Scientist: The target is a putative transcriptional regulator from Abditibacterium utsteinense, possibly just one domain of it. The site spans helices and nearby loops, and the binder is a nanobody.

The target sequence is: MTWMIRTKFEELRLKKLRDVGVTRLPLQQIAKETGLSFTTLQRLSAETNTRVDYATLDVLCRYFDCTVCELLQYVPNNQE

The starting nanobody is: QVQLQESGGGLVQAGGSLRLSCAASGSISSGASMTWYRQAPGKQREWVATMNFFGRPNYASSVEGRFTLSRDNAKNTVYLQMNSLKPEDTAVYYCNLLQRGKYYWGQGTQVTVSS

Backbone model:
Amino acid sequence: MTWMIRTKFEELRLKKLRDVGVTRLPLQQIAKETGLSFTTLQRLSAETNTRVDYATLDVLCRYFDCTVCELLQYVPNNQE
Amino acid sequence: QVQLQESGGGLVQAGGSLRLSCAASGSISSGASMTWYRQAPGKQREWVATMNFFGRPNYASSVEGRFTLSRDNAKNTVYLQMNSLKPEDTAVYYCNLLQRGKYYWGQGTQVTVSS
Repeated sequence: MTWMIRTKFEELRLKKLRDVGVTRLPLQQIAKETGLSFTTLQRLSAETNTRVDYATLDVLCRYFDCTVCELLQYVPNNQE
Repeated sequence: QVQLQESGGGLVQAGGSLRLSCAASGSISSGASMTWYRQAPGKQREWVATMNFFGRPNYASSVEGRFTLSRDNAKNTVYLQMNSLKPEDTAVYYCNLLQRGKYYWGQGTQVTVSS
């Protein structure tokens, strides 16, 4: 099933990993730094979430120094 | 524009205690995350403890029950109380601040635990 809204969590995590200059940034460390649950992060990373709380968006935007539009993307294309 | 300075390291006998400080200069947002890492010679840098965005401390299993984080907001300082120190705790301890998506690192403080 193709989602019309993508969560760009992994793109932002990899960008942060490169920008900070570390070799790994595991989800368990992000959970401890942000206070988000590991399960929430797993679902965001795998793009298996069907919802996201405003509180979670707020934390992720602070964590990644990004806007909601950089974290969530509408992709209006059912042919993918 | 944040600078971090660790202090409080030194030489201590096994079973002893040390208190590390990480003082931040500059503006610290409420909800910044403060983390201690350590690196022993020839080993990879290891996570020790984090005061997360919500002000809750979290610890690596190797130090839980022995190390305690605390914060003094008036001084922009986080403390790591290290009790029951073991020779394997010997390392350079680094303070890290995560604020507005950016990491800031201190230069480290040496902790040496002799048997």

Colleague: Numbering is sequential along each chain, with no antibody scheme. Every structure and outcome here is computed rather than measured. Initially, the binder's CDR2 rests against target Lys32, Glu33, Thr34, Val59 and Tyr63, while CDR3 reaches target Lys16, Val20, Glu33 and Tyr63.

Scientist: Do T35I in CDR1 and F53T in CDR2 hurt or help binding?

Colleague: They are predicted to hurt, and no reliable pose emerges. Binder Thr35 only grazes target Glu33, but binder Phe53 covers target Thr34, Val59 and Tyr63. Threonine would cover less, though either mutation could be responsible.

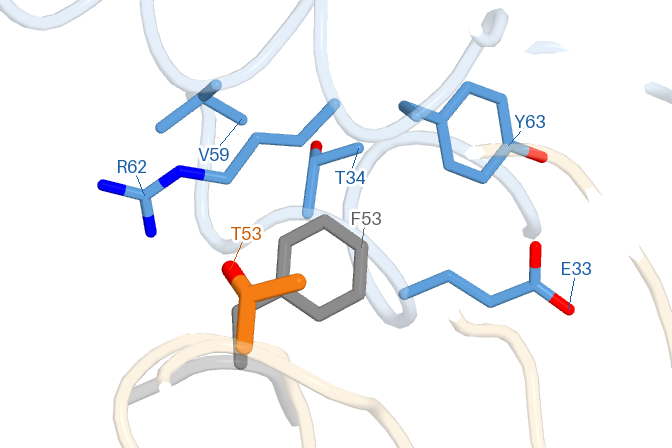
F53T beside target Glu33, Thr34, Val59 and Tyr63, with the old side chain gray, the new one orange and target residues blue. Each close-up shows one of several predicted models, with close polar atoms joined by dashes; some don't hold up in repeat predictions, and the text doesn't count them.

Scientist: Do F54V in CDR2 and Y103F in CDR3 make it stickier?

Colleague: No, less sticky in the prediction, with an uncertain pose. Valine shrinks a side chain lying on target Thr34, Gly35 and Val59. Phenylalanine lacks the hydroxyl that binder Tyr103 uses to hydrogen-bond target Glu33 and Tyr63. Either loss could matter.

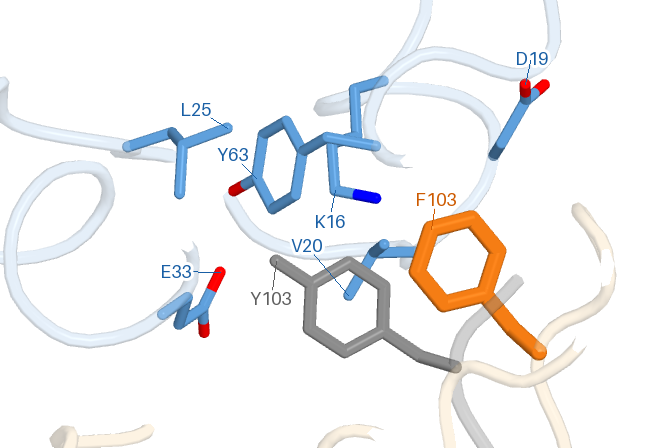
Y103F near target Lys16, Val20, Glu33 and Tyr63.

Scientist: Would F53Y with R100K in CDR3 help or hurt the interaction?

Colleague: Hurt, by prediction, and the binder's placement becomes unclear. Lysine keeps the charge of binder Arg100, which only brushes target Arg62 and Asp65. The added hydroxyl at 53 may suit its largely nonpolar patch poorly, but that isn't tested alone.

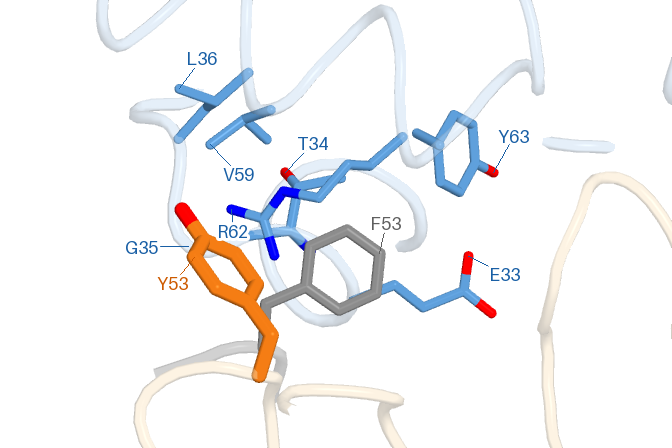
F53Y laid onto the earlier pose, near target Thr34, Val59 and Tyr63.

Scientist: How do F53L and F54P affect the bound state?

Colleague: It is predicted to be destabilised, with no dependable pose. Both CDR2 rings facing target Thr34 and Val59 disappear, and proline may also distort the loop.

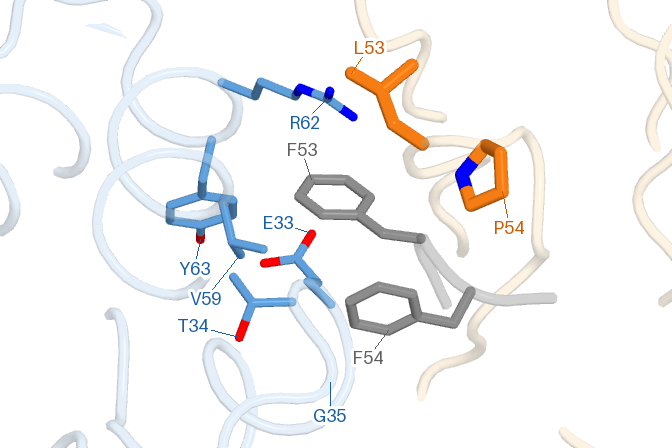
F53L and F54P near target Thr34, Gly35, Val59 and Tyr63.

Scientist: With Y103L alone, is the binder stronger or weaker?

Colleague: Weaker in the prediction, again without a settled pose. Leucine cannot make tyrosine's hydrogen bonds and probably covers target Lys16 and Val20 less well.

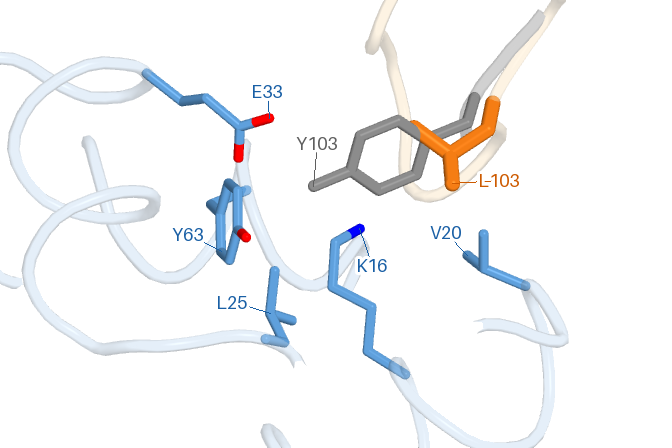
Y103L laid onto the earlier pose, near target Lys16, Val20, Glu33 and Tyr63.

Scientist: Does A32I in CDR1 hurt or help binding?

Colleague: It is predicted to help, and this candidate becomes the working design. Neither side chain steadily touches the target, so the effect is presumably indirect, perhaps through loop shape. In the binder's framework, Arg45 gains a hydrogen bond to the backbone of target Val20, Trp47 meets target Glu33, and Glu64 forms a salt bridge with target Lys32. Binder Asn52 stops packing against target Glu33.

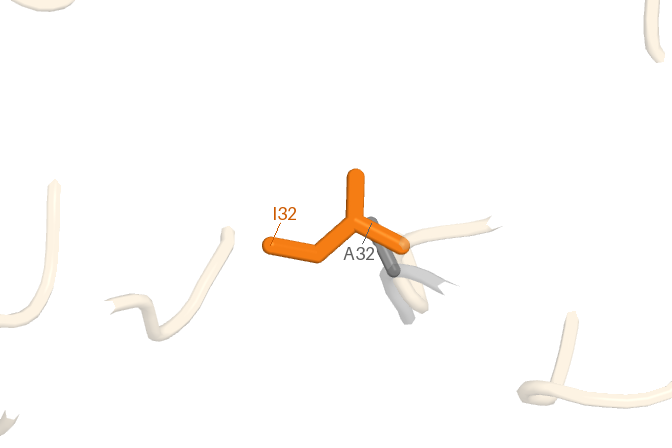
A32I with the old binder laid onto the new pose and no target residue close enough to draw.

Scientist: On that background, does F53T alone make it stickier?

Colleague: No, it is predicted to be less sticky. Binder Phe53 now lies against target Arg62 and Tyr63, whereas threonine hardly reaches even Arg62. The ring's broad surface seems to matter.

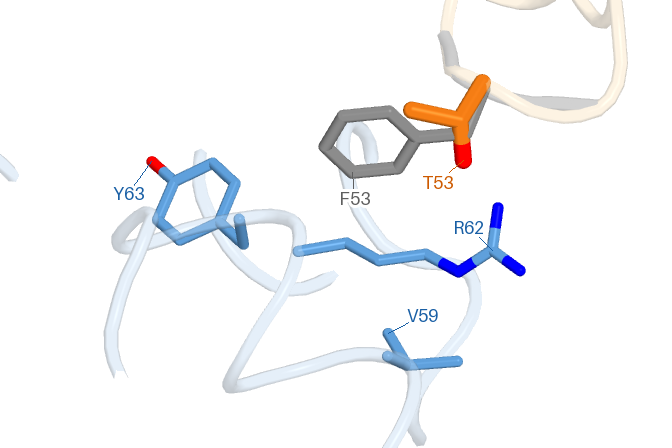
F53T near target Val59, Arg62 and Tyr63.

Scientist: Would Y59R in CDR2 help or hurt the interaction?

Colleague: Hurt, computationally. Binder Tyr59 hydrogen-bonds target Lys32 through its backbone, while arginine holds no steady contact. The pose shifts, gaining contacts at target Glu33 and Gly35 but losing framework packing on target Val20, Val22 and Thr23. Tyrosine may help hold that backbone in place.

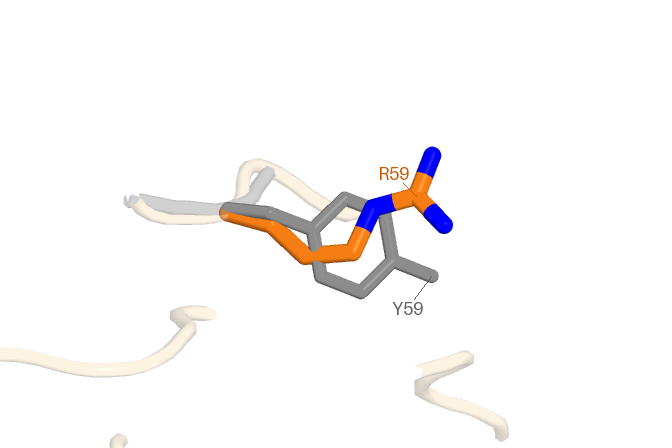
Y59R with the old binder laid onto the new pose and no target residue close enough to draw.

Scientist: What do F54M and L98K, in CDR2 and CDR3, do to the bound state?

Colleague: They are predicted to stabilise it, and both join the working design. Binder Lys98 keeps leucine's contact with target Asp65, where positive charge should be welcome, and adds a hydrogen bond to the backbone of target Phe64. Binder Met54 gives up packing on target Val59 and just skims target Thr34, while binder Tyr103 loses a hydrogen bond to target Lys16. Lysine looks the likelier contributor, but neither mutation is isolated.

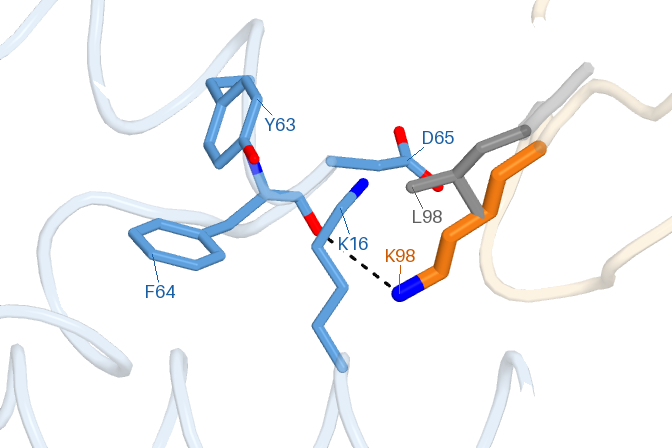
L98K near target Lys16, Tyr63, Phe64 and Asp65.

Scientist: Does G101F in CDR3 give a stronger or weaker binder?

Colleague: A weaker one is expected. The backbone hydrogen bond to target Asp65 survives, and the ring adds packing on target Asp65 and Cys66. The contacts don't explain the loss; perhaps the loop needs glycine's flexibility.

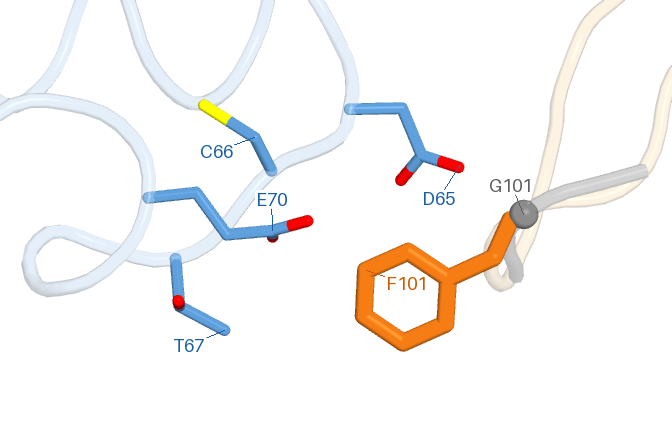
G101F near target Asp65 and Cys66.

Scientist: Does Y103L hurt or help binding in this working design?

Colleague: It hurts in the prediction. Both tyrosine and leucine lie against target Asp19 and Val20, so no contact explains it, though leucine may fit less closely.

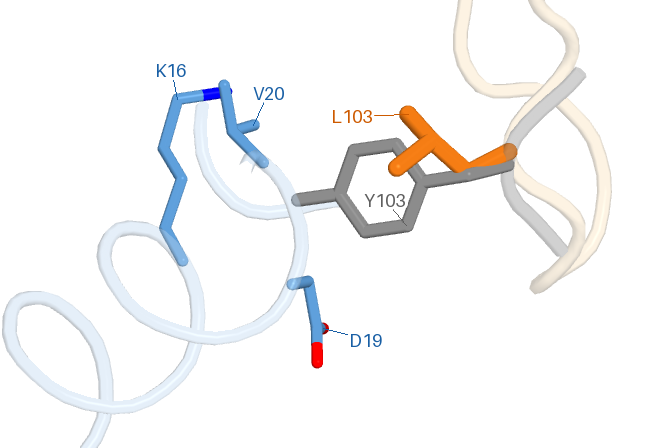
Y103L near target Lys16, Asp19 and Val20.

Scientist: Do F53V and K98L make it stickier?

Colleague: No, far less sticky by prediction. Valine keeps target Arg62 and Tyr63 but loses Val59. Leucine packs on target Phe64 and Asp65 without lysine's hydrogen bond. Binder Asn52 also trades its hydrogen bond to the backbone of target Glu33 for packing, though binder Tyr103 regains its bond to target Lys16. Both mutations may contribute.

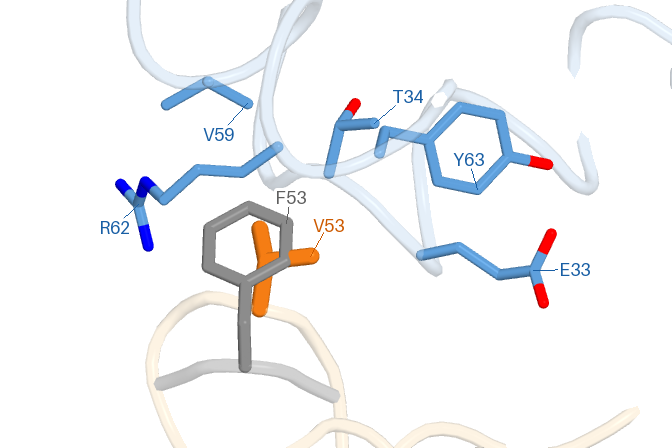
F53V near target Val59, Arg62 and Tyr63.

Scientist: Would R100N help or hurt the interaction?

Colleague: Neither, really, in the prediction, so arginine stays. Both residues hydrogen-bond target Asp65 through their own backbone, which may be why the side chain matters little.

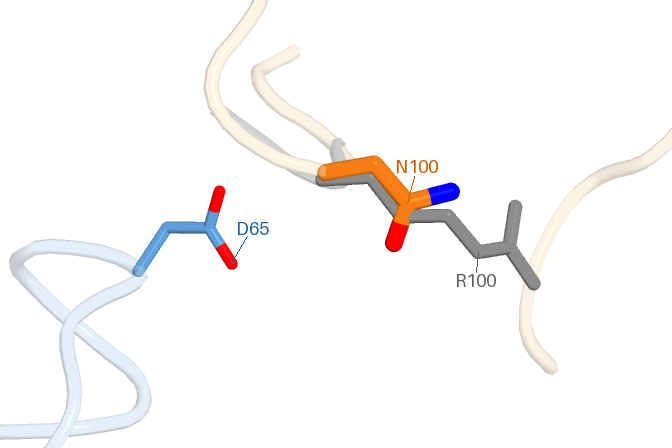
R100N beside target Asp65.

Scientist: What is the impact of Y103E on the bound state?

Colleague: It is predicted to be greatly destabilised, leaving no trustworthy pose. Glutamate replaces a ring lying on target Asp19 and Val20. It would probably repel the first and pack poorly on the second.

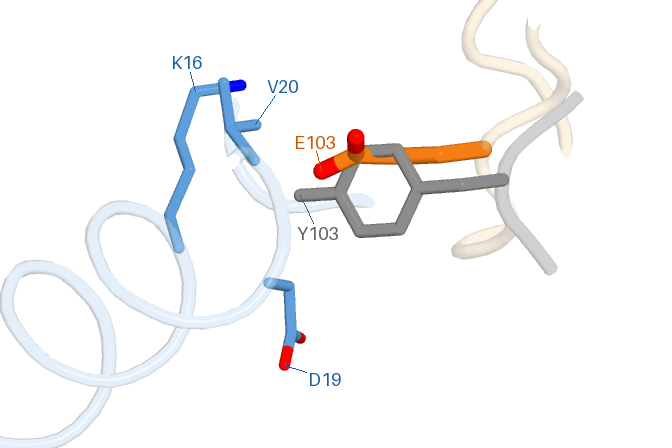
Y103E laid onto the earlier pose, near target Lys16, Asp19 and Val20.

Scientist: With N58A in CDR2, is the binder stronger or weaker?

Colleague: Stronger by prediction, so the mutation is kept. Asparagine's hydrogen bond to the backbone of target Lys32 goes, but alanine packs on both target Lys32 and Glu33. Binder Trp47 gains packing on that lysine, and binder Ser61 hydrogen-bonds it. The smaller side chain may let these neighbours settle closer.

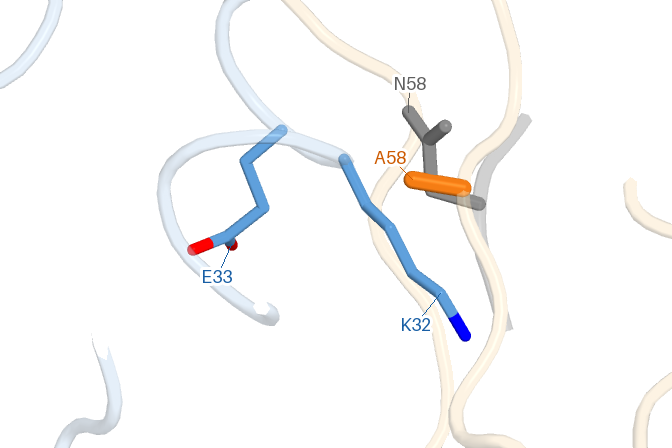
N58A beside target Lys32 and Glu33.

Scientist: Do F53Y and Y103F together hurt or help binding?

Colleague: They are predicted to hurt badly. Binder Tyr53 keeps target Arg62 but loses Val59, perhaps because the hydroxyl displaces the ring. Binder Phe103 still lies on target Asp19 and Val20. The blame can't be divided, and the contacts hardly explain so large a drop.

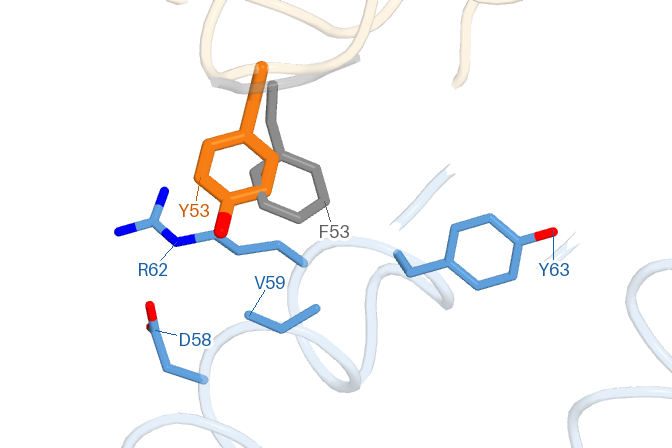
F53Y near target Asp58, Val59, Arg62 and Tyr63.

Scientist: Does G31D in CDR1 make it stickier?

Colleague: No, about equally sticky in the prediction, and it isn't kept. Neither residue steadily touches the target. Binder Lys98 gains hydrogen bonds to the backbones of target Arg62 and Tyr63 but nears the like-charged target Lys16. Binder Arg45 loses target Val20 and Val22, and binder Phe53 loses target Val59. These changes may cancel.

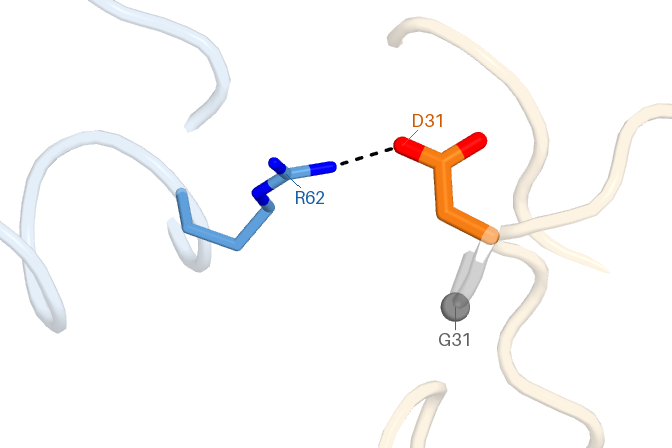
G31D near target Arg62.

Scientist: Which design comes out best overall?

Colleague: The one carrying A32I, F54M, N58A and L98K. It is predicted to bind far better than the start, with a confidently modelled interface.

Its sequence is: QVQLQESGGGLVQAGGSLRLSCAASGSISSGISMTWYRQAPGKQREWVATMNFMGRPAYASSVEGRFTLSRDNAKNTVYLQMNSLKPEDTAVYYCNLKQRGKYYWGQGTQVTVSS

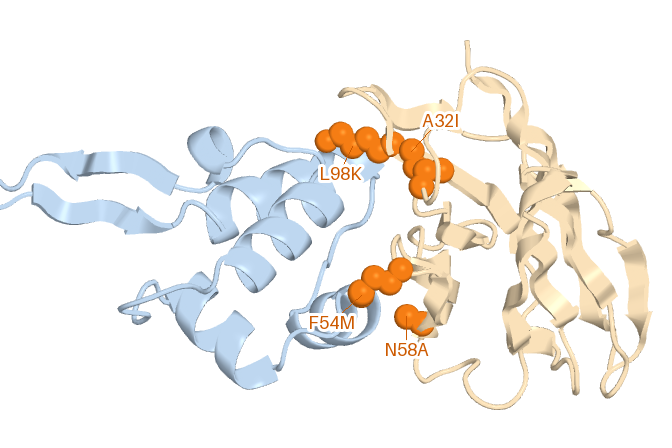
The final complex, with the target pale blue, the binder pale orange and side chains that differ from the start as orange spheres.

Scientist: So what does this target want from a binder?

Colleague: The predictions favor phenylalanine at binder position 53, against target Val59 and Arg62, and tyrosine at 103, against target Asp19 and Val20. Around target Lys32 and Glu33, they favor a small residue at binder 58 and tyrosine at 59, supported by Trp47 and polar partners at 50, 52, 61 and 64. Near target Phe64 and Asp65, they favor lysine at binder 98, introduced together with methionine at 54, and glycine at 101, while 100 tolerates asparagine. Isoleucine at binder 32 seems to help indirectly, and framework Tyr37, Gln44, Arg45 and Trp105 cover target Val20, Val22 and Thr23.

The predictions argue against shrinking the rings at binder 53 or 103, and against arginine at 59, bulk at 101 and especially negative charge at 103. Even adding or removing a hydroxyl on those rings looks risky, though those mutations appear only in pairs.